Target, ferrous iron transport protein A from unclassified Gammaproteobacteria: MDQALNLNHPETGFHGLISHIGGGKALQKKLMSLGLRKGQEILVLHQRHGGVVVSSNGSRVALGSSIAANVFLRPTPAQDTDTLT

Starting nanobody binder, numbered sequentially along the chain: QVQLVESGGGLVQAGGSLRLSCAASGIISRIKFIGWYRQAPGKERELVAGIVIEDGYTYYADSVKGRFTISRDNAKNTVYLQMNSLKPEDTAVYYCAAVVFSGSFRTYWGQGTQVTVSS

In silico complex, binder last:
Amino acid sequence: MDQALNLNHPETGFHGLISHIGGGKALQKKLMSLGLRKGQEILVLHQRHGGVVVSSNGSRVALGSSIAANVFLRPTPAQDTDTLT
Amino acid sequence: QVQLVESGGGLVQAGGSLRLSCAASGIISRIKFIGWYRQAPGKERELVAGIVIEDGYTYYADSVKGRFTISRDNAKNTVYLQMNSLKPEDTAVYYCAAVVFSGSFRTYWGQGTQVTVSS
């Protein structure tokens, strides 16, 4: 059973889709202004103590771990099997 | 599109060294991350070392810190993995992978190169 995965878990190099953002509307609006919203693709660049840096649509966004815990990811689609070309 | 070719694998005795190469071609200007992954029989593929292209940040799995070094030659569009102090548990197929952004993120994989470390 796939569990909801938040942004603190994936390793560097992982990319996937944001499935939803938890927390309140103020947090959701703040993250949206940074390009982080449901359906947005992200690439994890750094996983560090206390936070994460991601690439969203070519822009870098740094999040503390408490905020990153509210950014949930969807597993990548089966078409990831086409990555060996 | 991006194509990746690994080389440098082989058989080596414990304590020995190997240097893996990953030559990239195609739309290499859109590569954001290059990583070396390995997969031993019966195990899941794991990230061993990686480099973020824009800022040069390097990542190493705990099992290889201090023994493996990832580096990049921009002129040759090649990423290297220097593997020192090899152990039998390092035996695996090593894959180079590149994450590319062109409207969306996609991962391109090389064909893999076998590394076998005998005791």

All structures and binding outcomes here were computed rather than measured.

## Mutant 1

The starting design, the first template, received D to E at position 55, Y to M at 57 and S to H at 104. D55 had hydrogen-bonded to target H46 and formed a salt bridge with R60, Y57 lay against H46, and S104 grazed E41. Under these mutations, predicted binding was far worse. No reliable complex emerged; the longer glutamate may have disturbed the polar pairings.

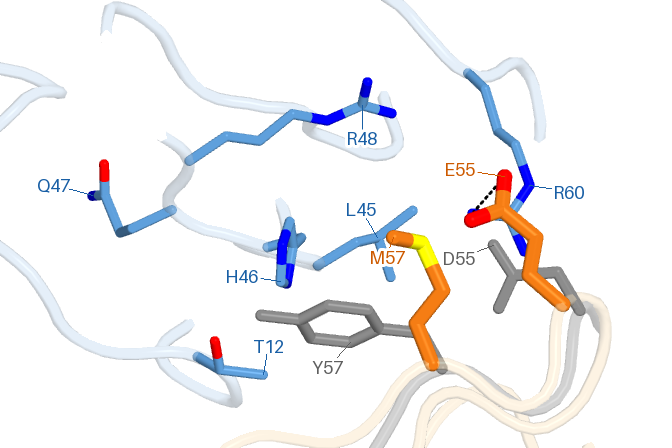
Binder D to E at 55 and Y to M at 57 near target H46 and R60, with old side chains gray, new ones orange and target residues blue. Each close-up shows one of several predicted models, with close polar atoms joined by dashes; a bond that most other predictions lack is treated as absent in the text.

## Mutant 2

The mutations were Y to G at position 57, F to L at 101 and S to R at 104. The old residues met target H46, N57 and, faintly, E41, respectively. As far as predicted binding went, the combination was beneficial, and it became the template. R104 formed a salt bridge with target D80, and L101 kept the N57 contact. G57 hardly reached target H46, but binder V52 now did. The new charge pair plausibly contributed.

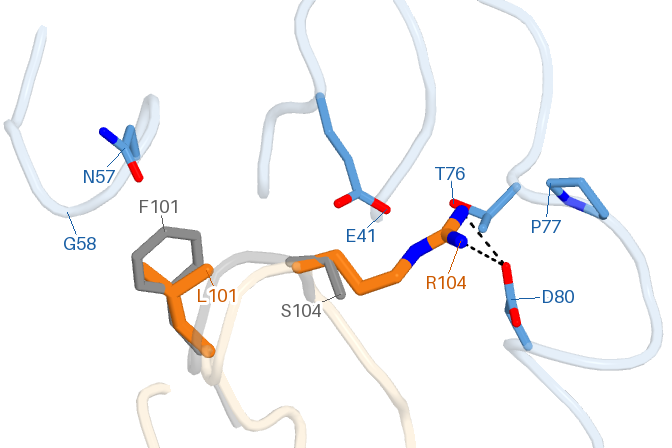
Binder S to R at 104 and F to L at 101 near target E41, N57 and D80.

## Mutant 3

This mutant carried K to L at position 32, F to Y at 33 and T to W at 107. K32 had rested on target L43, F33 covered T12 and G13, and T107 hydrogen-bonded to H15. The predicted outcome for target engagement was a large loss. The binder could not be placed with confidence, perhaps because tryptophan crowded a site suited to a small polar group.

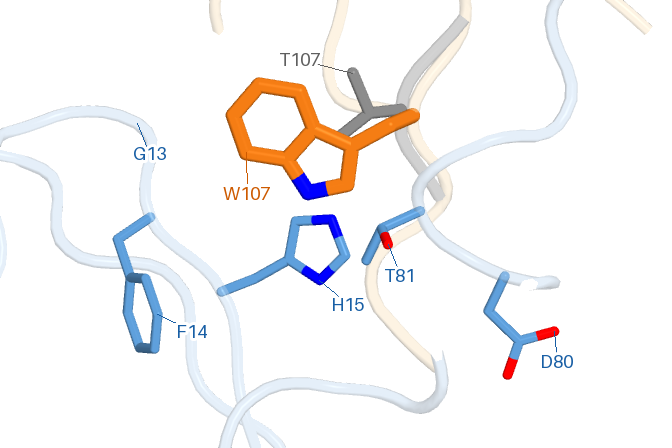
Binder T to W at 107, overlaid on the earlier pose, near target G13, F14 and H15.

## Mutant 4

F to R at position 105 accompanied T to I at 107, both in CDR3. F105 had contacted target H15, E41, I42, L43 and S55, with a backbone hydrogen bond to E41, while T107 bonded to H15. Predicted affinity sank far below the template's. No dependable pose remained, possibly because arginine fitted the partly hydrophobic patch poorly and isoleucine lacked a hydroxyl.

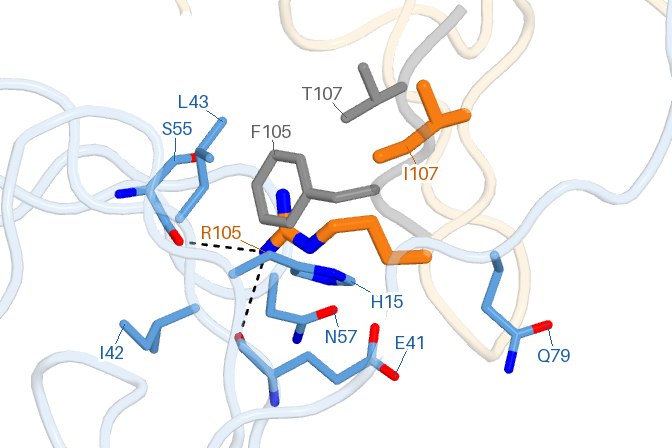
Binder F to R at 105 and T to I at 107 near target H15, E41 and L43.

## Mutant 5

The mutations were F to H at position 105, R to S at 106 and Y to I at 108. F105 had filled the patch around target L43, whereas R106 only brushed H15 and D80, and Y108 brushed T83 and L84. Under these changes, modelled binding was much worse. The pose was unresolved, and the smaller, more polar ring at 105 was the likeliest cause.

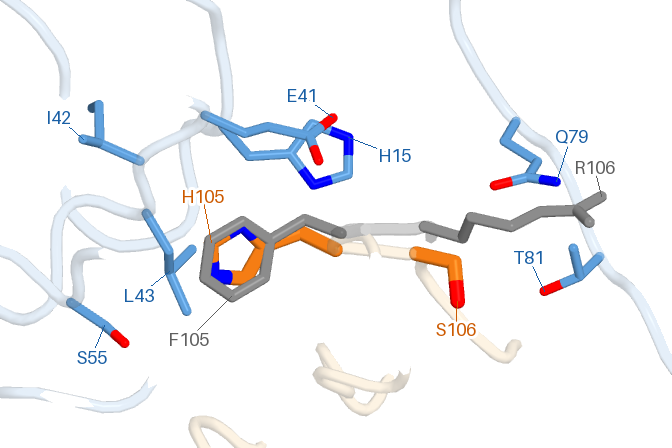
Binder F to H at 105 and R to S at 106 near target H15, E41 and L43.

## Mutant 6

R to S at position 104 was paired with T to D at 107. The old residues had bonded to target D80 and H15, respectively. For predicted binding, the pair was detrimental. D107 still hydrogen-bonded to target H15 and packed against it, but S104 only skimmed E41. The lost salt bridge or the added negative charge could have been responsible.

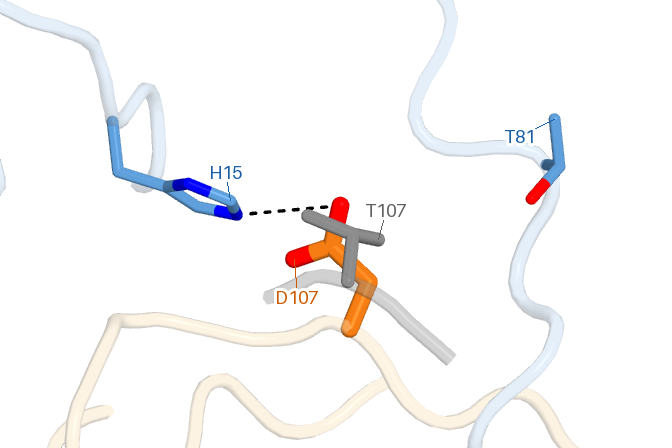
Binder T to D at 107 near target H15 and T81.

## Mutant 7

This mutant combined V to L at position 52, V to M at 99 and F to N at 105. V52 had touched target L45 and H46, while V99 and F105 shared H15 and L43. The computed outcome was a severe loss. No credible pose was found. Asparagine probably could not replace the phenyl ring's broad packing, and the enlarged neighbours may have added strain.

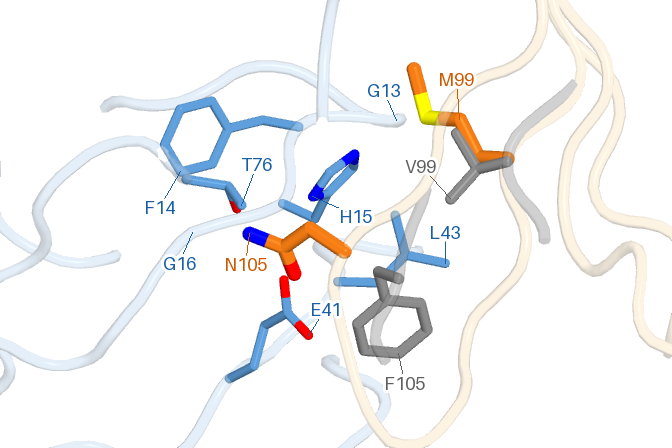
Binder F to N at 105 and V to M at 99, overlaid on the earlier pose, near target H15, E41 and L43.

## Mutant 8

L to F at position 101 joined R to S at 104 and T to D at 107. The old residues had engaged target N57, D80 and H15, respectively. Expected affinity fell below the template's. D107 held target H15, but the salt bridge vanished and F101 found no stable partner. The resemblance to mutant 6 implicated the shared mutations.

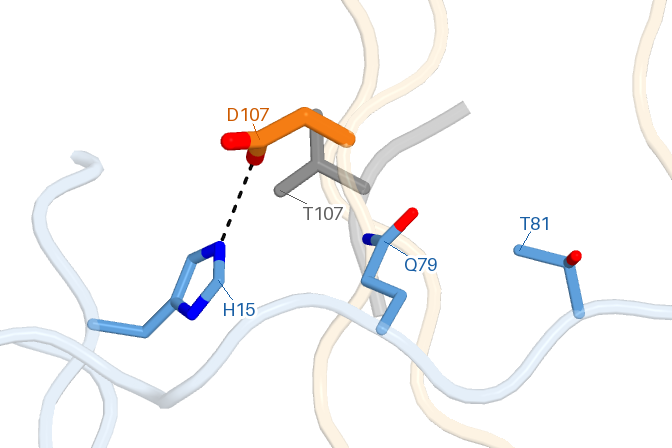
Binder T to D at 107 near target H15, Q79 and T81.

## Mutant 9

The mutations were V to T at position 99, L to Y at 101 and R to S at 104. V99 had lain against target H15 and L43, L101 against N57, and R104 paired with D80. Under this set, predicted binding was far worse. Placement was uncertain; a hydroxyl at the nonpolar 99 contact may have compounded the loss of arginine.

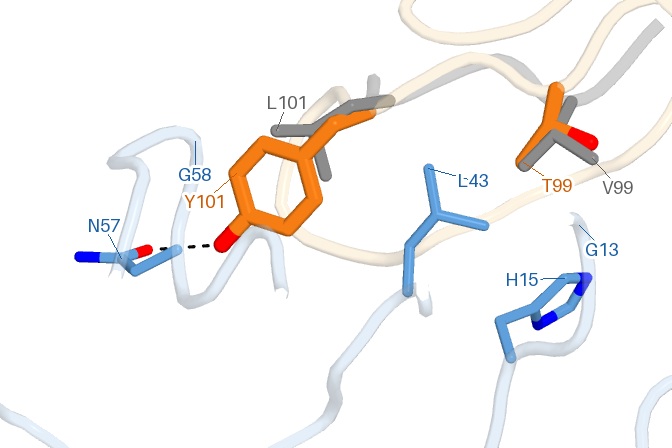
Binder V to T at 99 and L to Y at 101 near target H15, L43 and N57.

## Mutant 10

CDR1 received K to L at position 32 and I to V at 34. K32 had leaned on target L43, and I34 had no persistent target contact. For modelled binding, the pair was beneficial, and it became the template. L32 kept the contact, while V34 stayed off the interface. An uncharged leucine probably suited hydrophobic target L43 better, though an indirect effect of V34 remained possible.

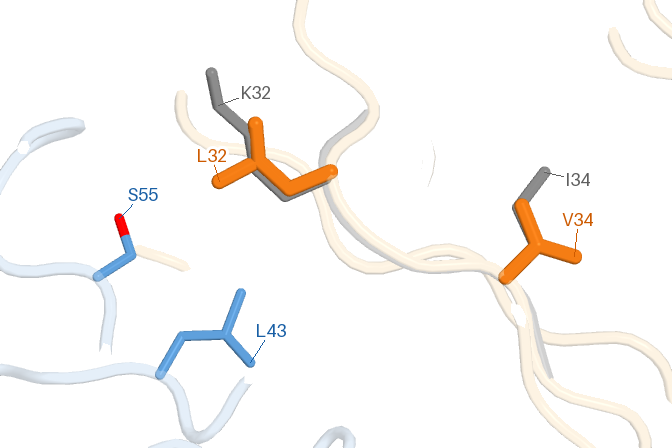
Binder K to L at 32 and I to V at 34, with target L43 and S55.

## Mutant 11

This mutant carried D to H at position 55, F to Q at 105 and T to D at 107. D55 had bonded to target H46 and R60, F105 covered the L43 patch, and T107 bonded to H15. The predicted outcome was a large loss. No trustworthy complex formed, plausibly because a charge pair and the main aromatic contact were removed together.

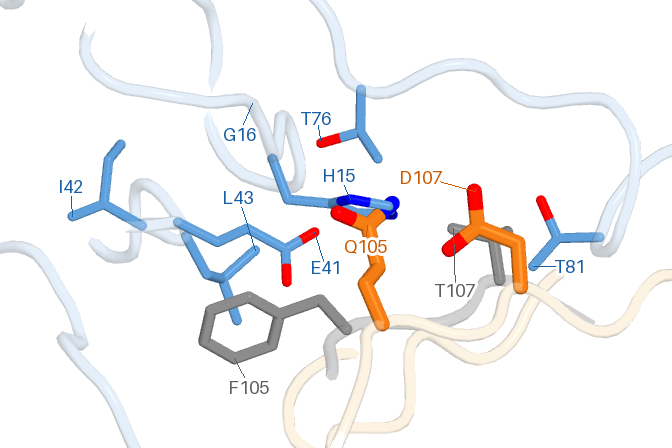
Binder F to Q at 105 and T to D at 107, overlaid on the earlier pose, near target H15, E41 and L43.

## Mutant 12

The mutations were L to P at position 32, F to L at 33 and Y to N at 59. L32 had met target L43, F33 covered T12 and G13, and Y59 grazed T12. Computed affinity dropped below the template's, and the pose shifted.

P32 and L33 touched target L43, and L33 and N59 touched T12. N59 hydrogen-bonded to target H46 and the L45 backbone, and binder R30 to the G58 backbone. However, binder E54 lost its salt bridge to target R60, D55 its bond to H46, and L47 its contact with E11. The new bonds apparently did not compensate.

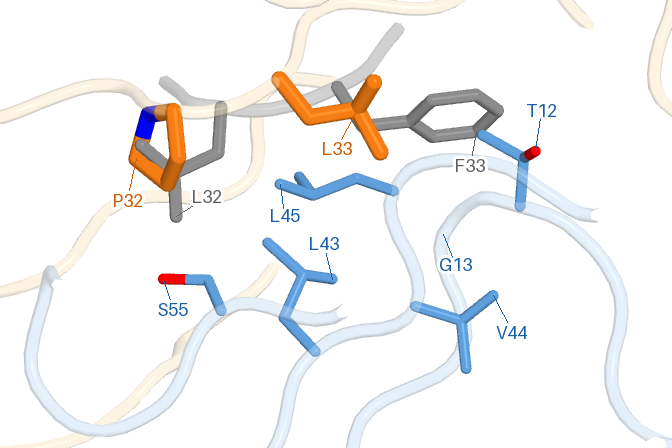
Binder F to L at 33 and L to P at 32 near target T12, G13 and L43.

## Mutant 13

V to I at position 34 came with V to T at 99 and L to Y at 101. V34 had lacked a stable target contact, V99 met target H15 and L43, and L101 met N57. Under these mutations, predicted binding was much worse. Y101 hydrogen-bonded to target N57 and reached G58, and binder Y59 settled on T12, but T99 lost H15 and binder L47 lost E11. With mutant 9, this pointed to T99, Y101 or both.

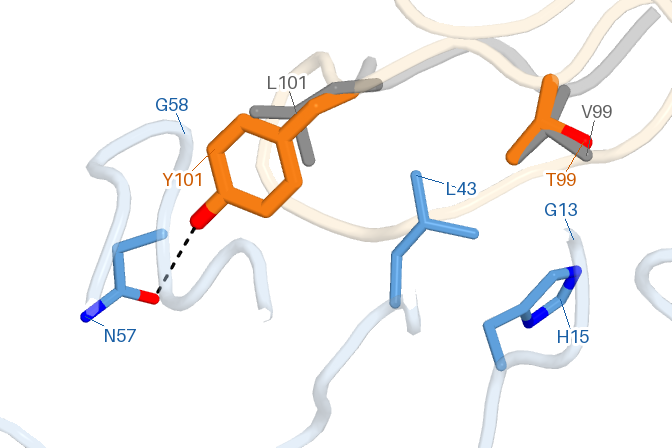
Binder V to T at 99 and L to Y at 101 near target H15, L43, N57 and G58.

## Mutant 14

The mutations were F to Y at position 33, L to F at 101 and R to H at 106. F33 had covered target T12 and G13, L101 touched N57, and R106 brushed H15 and D80. For predicted binding, the set was roughly neutral, and the template was kept. Y33 added hydrogen bonds to target T12, F101 reached N57 and G58, and H106 stayed peripheral. The added contacts brought no evident gain. With L32 and Y33 each now tolerated, W107 seemed the likeliest problem in mutant 3.

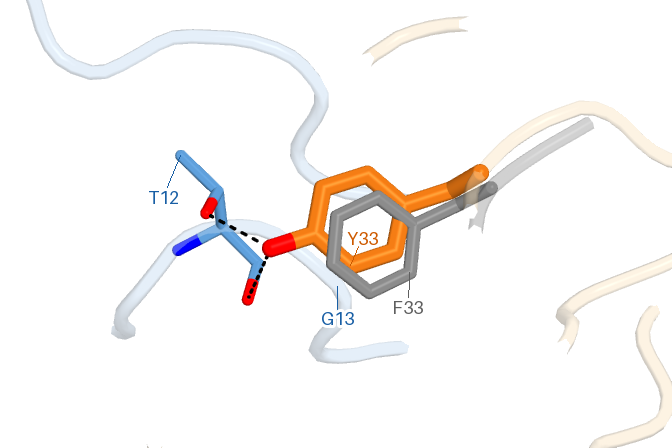
Binder F to Y at 33 near target T12 and G13.

## Mutant 15

This mutant combined V to I at position 52, Y to T at 59 and L to H at 101. V52 had touched target L45 and H46, Y59 skimmed T12, and L101 met N57. The modelled outcome was a large loss. I52 kept both contacts and T59 rested on target T12, but H101 had no lasting partner. These modest changes did not explain the size of the drop.

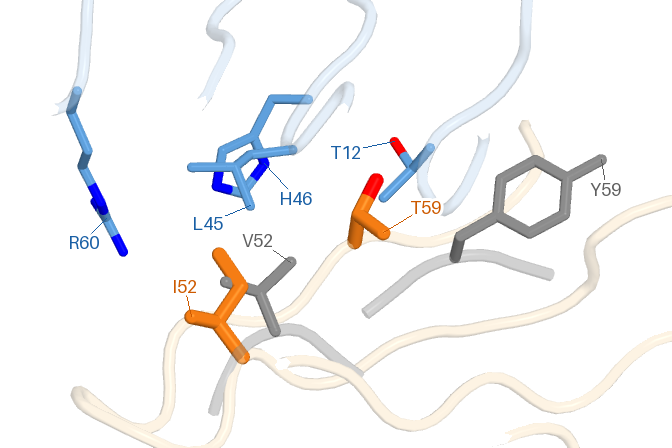
Binder V to I at 52 and Y to T at 59 near target T12, L45 and H46.

## Mutant 16

The mutations were F to Y at position 105, R to Q at 106 and T to L at 107. All three old residues had met target H15: F105 within its broad patch, R106 faintly and T107 by a hydrogen bond. Predicted affinity sank far below the template's. No reliable pose survived. The patch may have lacked room for tyrosine's hydroxyl, and leucine could not supply threonine's bond.

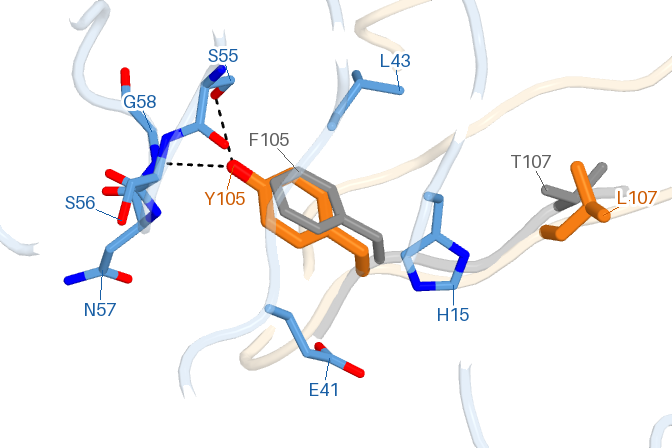
Binder F to Y at 105 and T to L at 107 near target H15, E41, L43 and S55.

## Mutant 17

This mutant carried F to W at position 33, G to Y at 57 and Y to W at 59. F33 had covered target T12 and G13, while G57 and Y59 scarcely reached H46 and T12, respectively. Under these mutations, predicted binding was better, and the mutant became the template.

W33 kept its packing and hydrogen-bonded to target T12, on which W59 also rested. Y57 lay against target L45, H46 and R48 and bonded to the Q47 backbone, while binder V52 lost H46. The larger rings probably covered this surface more fully, though none was tested alone.

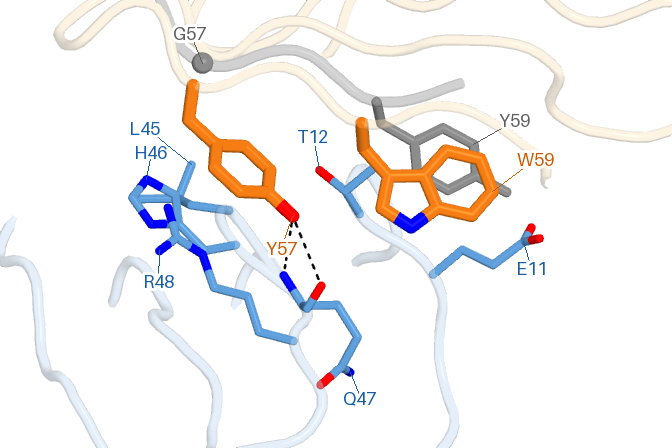
Binder G to Y at 57 and Y to W at 59 near target T12, L45, H46, Q47 and R48.

## Mutant 18

Y to D at position 57 accompanied T to Q at 107. Y57 had spanned target L45 to R48, and T107 bonded to H15. For predicted binding, the pair was strongly detrimental. D57 contacted and hydrogen-bonded to target H46 alone, which binder V52 also regained, while Q107 only grazed H15, Q79 and T81. Reduced aromatic coverage and the missing H15 bond probably both mattered.

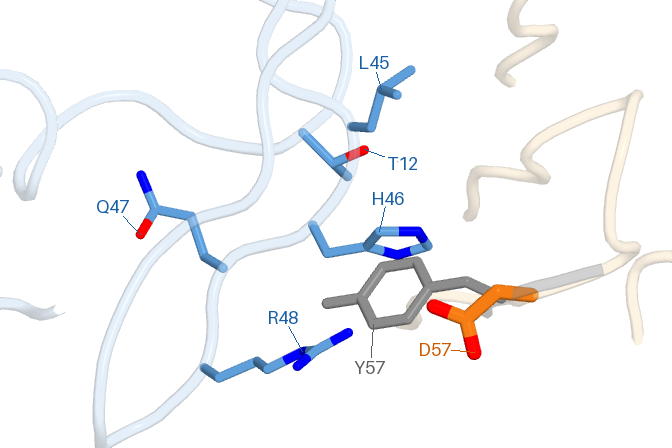
Binder Y to D at 57 near target L45, H46, Q47 and R48.

## Final design and target preferences

Mutant 17 was the best design, with a confidently modelled interface and far better predicted binding than the start. It carried L32, W33, V34, W59, L101 and R104, with position 57 restored to tyrosine.

Final sequence: QVQLVESGGGLVQAGGSLRLSCAASGIISRILWVGWYRQAPGKERELVAGIVIEDGYTWYADSVKGRFTISRDNAKNTVYLQMNSLKPEDTAVYYCAAVVLSGRFRTYWGQGTQVTVSS

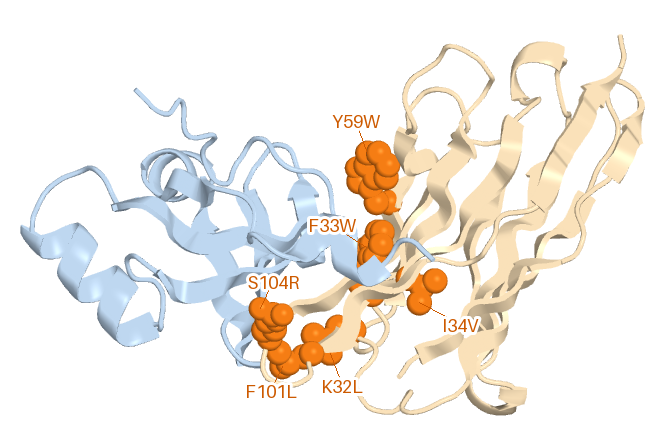
The final complex, with the target pale blue, the binder pale orange and side chains differing from the start as orange spheres.

Mutations always came in groups, so preferences at single positions were inferred. The predictions favored a largely hydrophobic centre over the target strands bearing H15 and L43, built from binder F105, V99 and L32, with the small polar T107 bonding to H15. Around it, they favored large aromatics at binder positions 33 and 59 against target T12, and tyrosine at 57 along target L45 to R48. Binder V52 covered target L45, and leucine or phenylalanine at 101 suited target N57.

The favored charges were acidic binder E54 and D55 facing target R60, and binder R104 facing target D80 or, in the final model, D82.

The predictions argued against replacing binder F105, even with tyrosine, since every such mutant lost a reliable pose. Every mutant altering binder D55, V99 or T107 also fared worse, as did those with tyrosine or histidine at 101. Added hydrogen bonds did not make up for disturbing these contacts.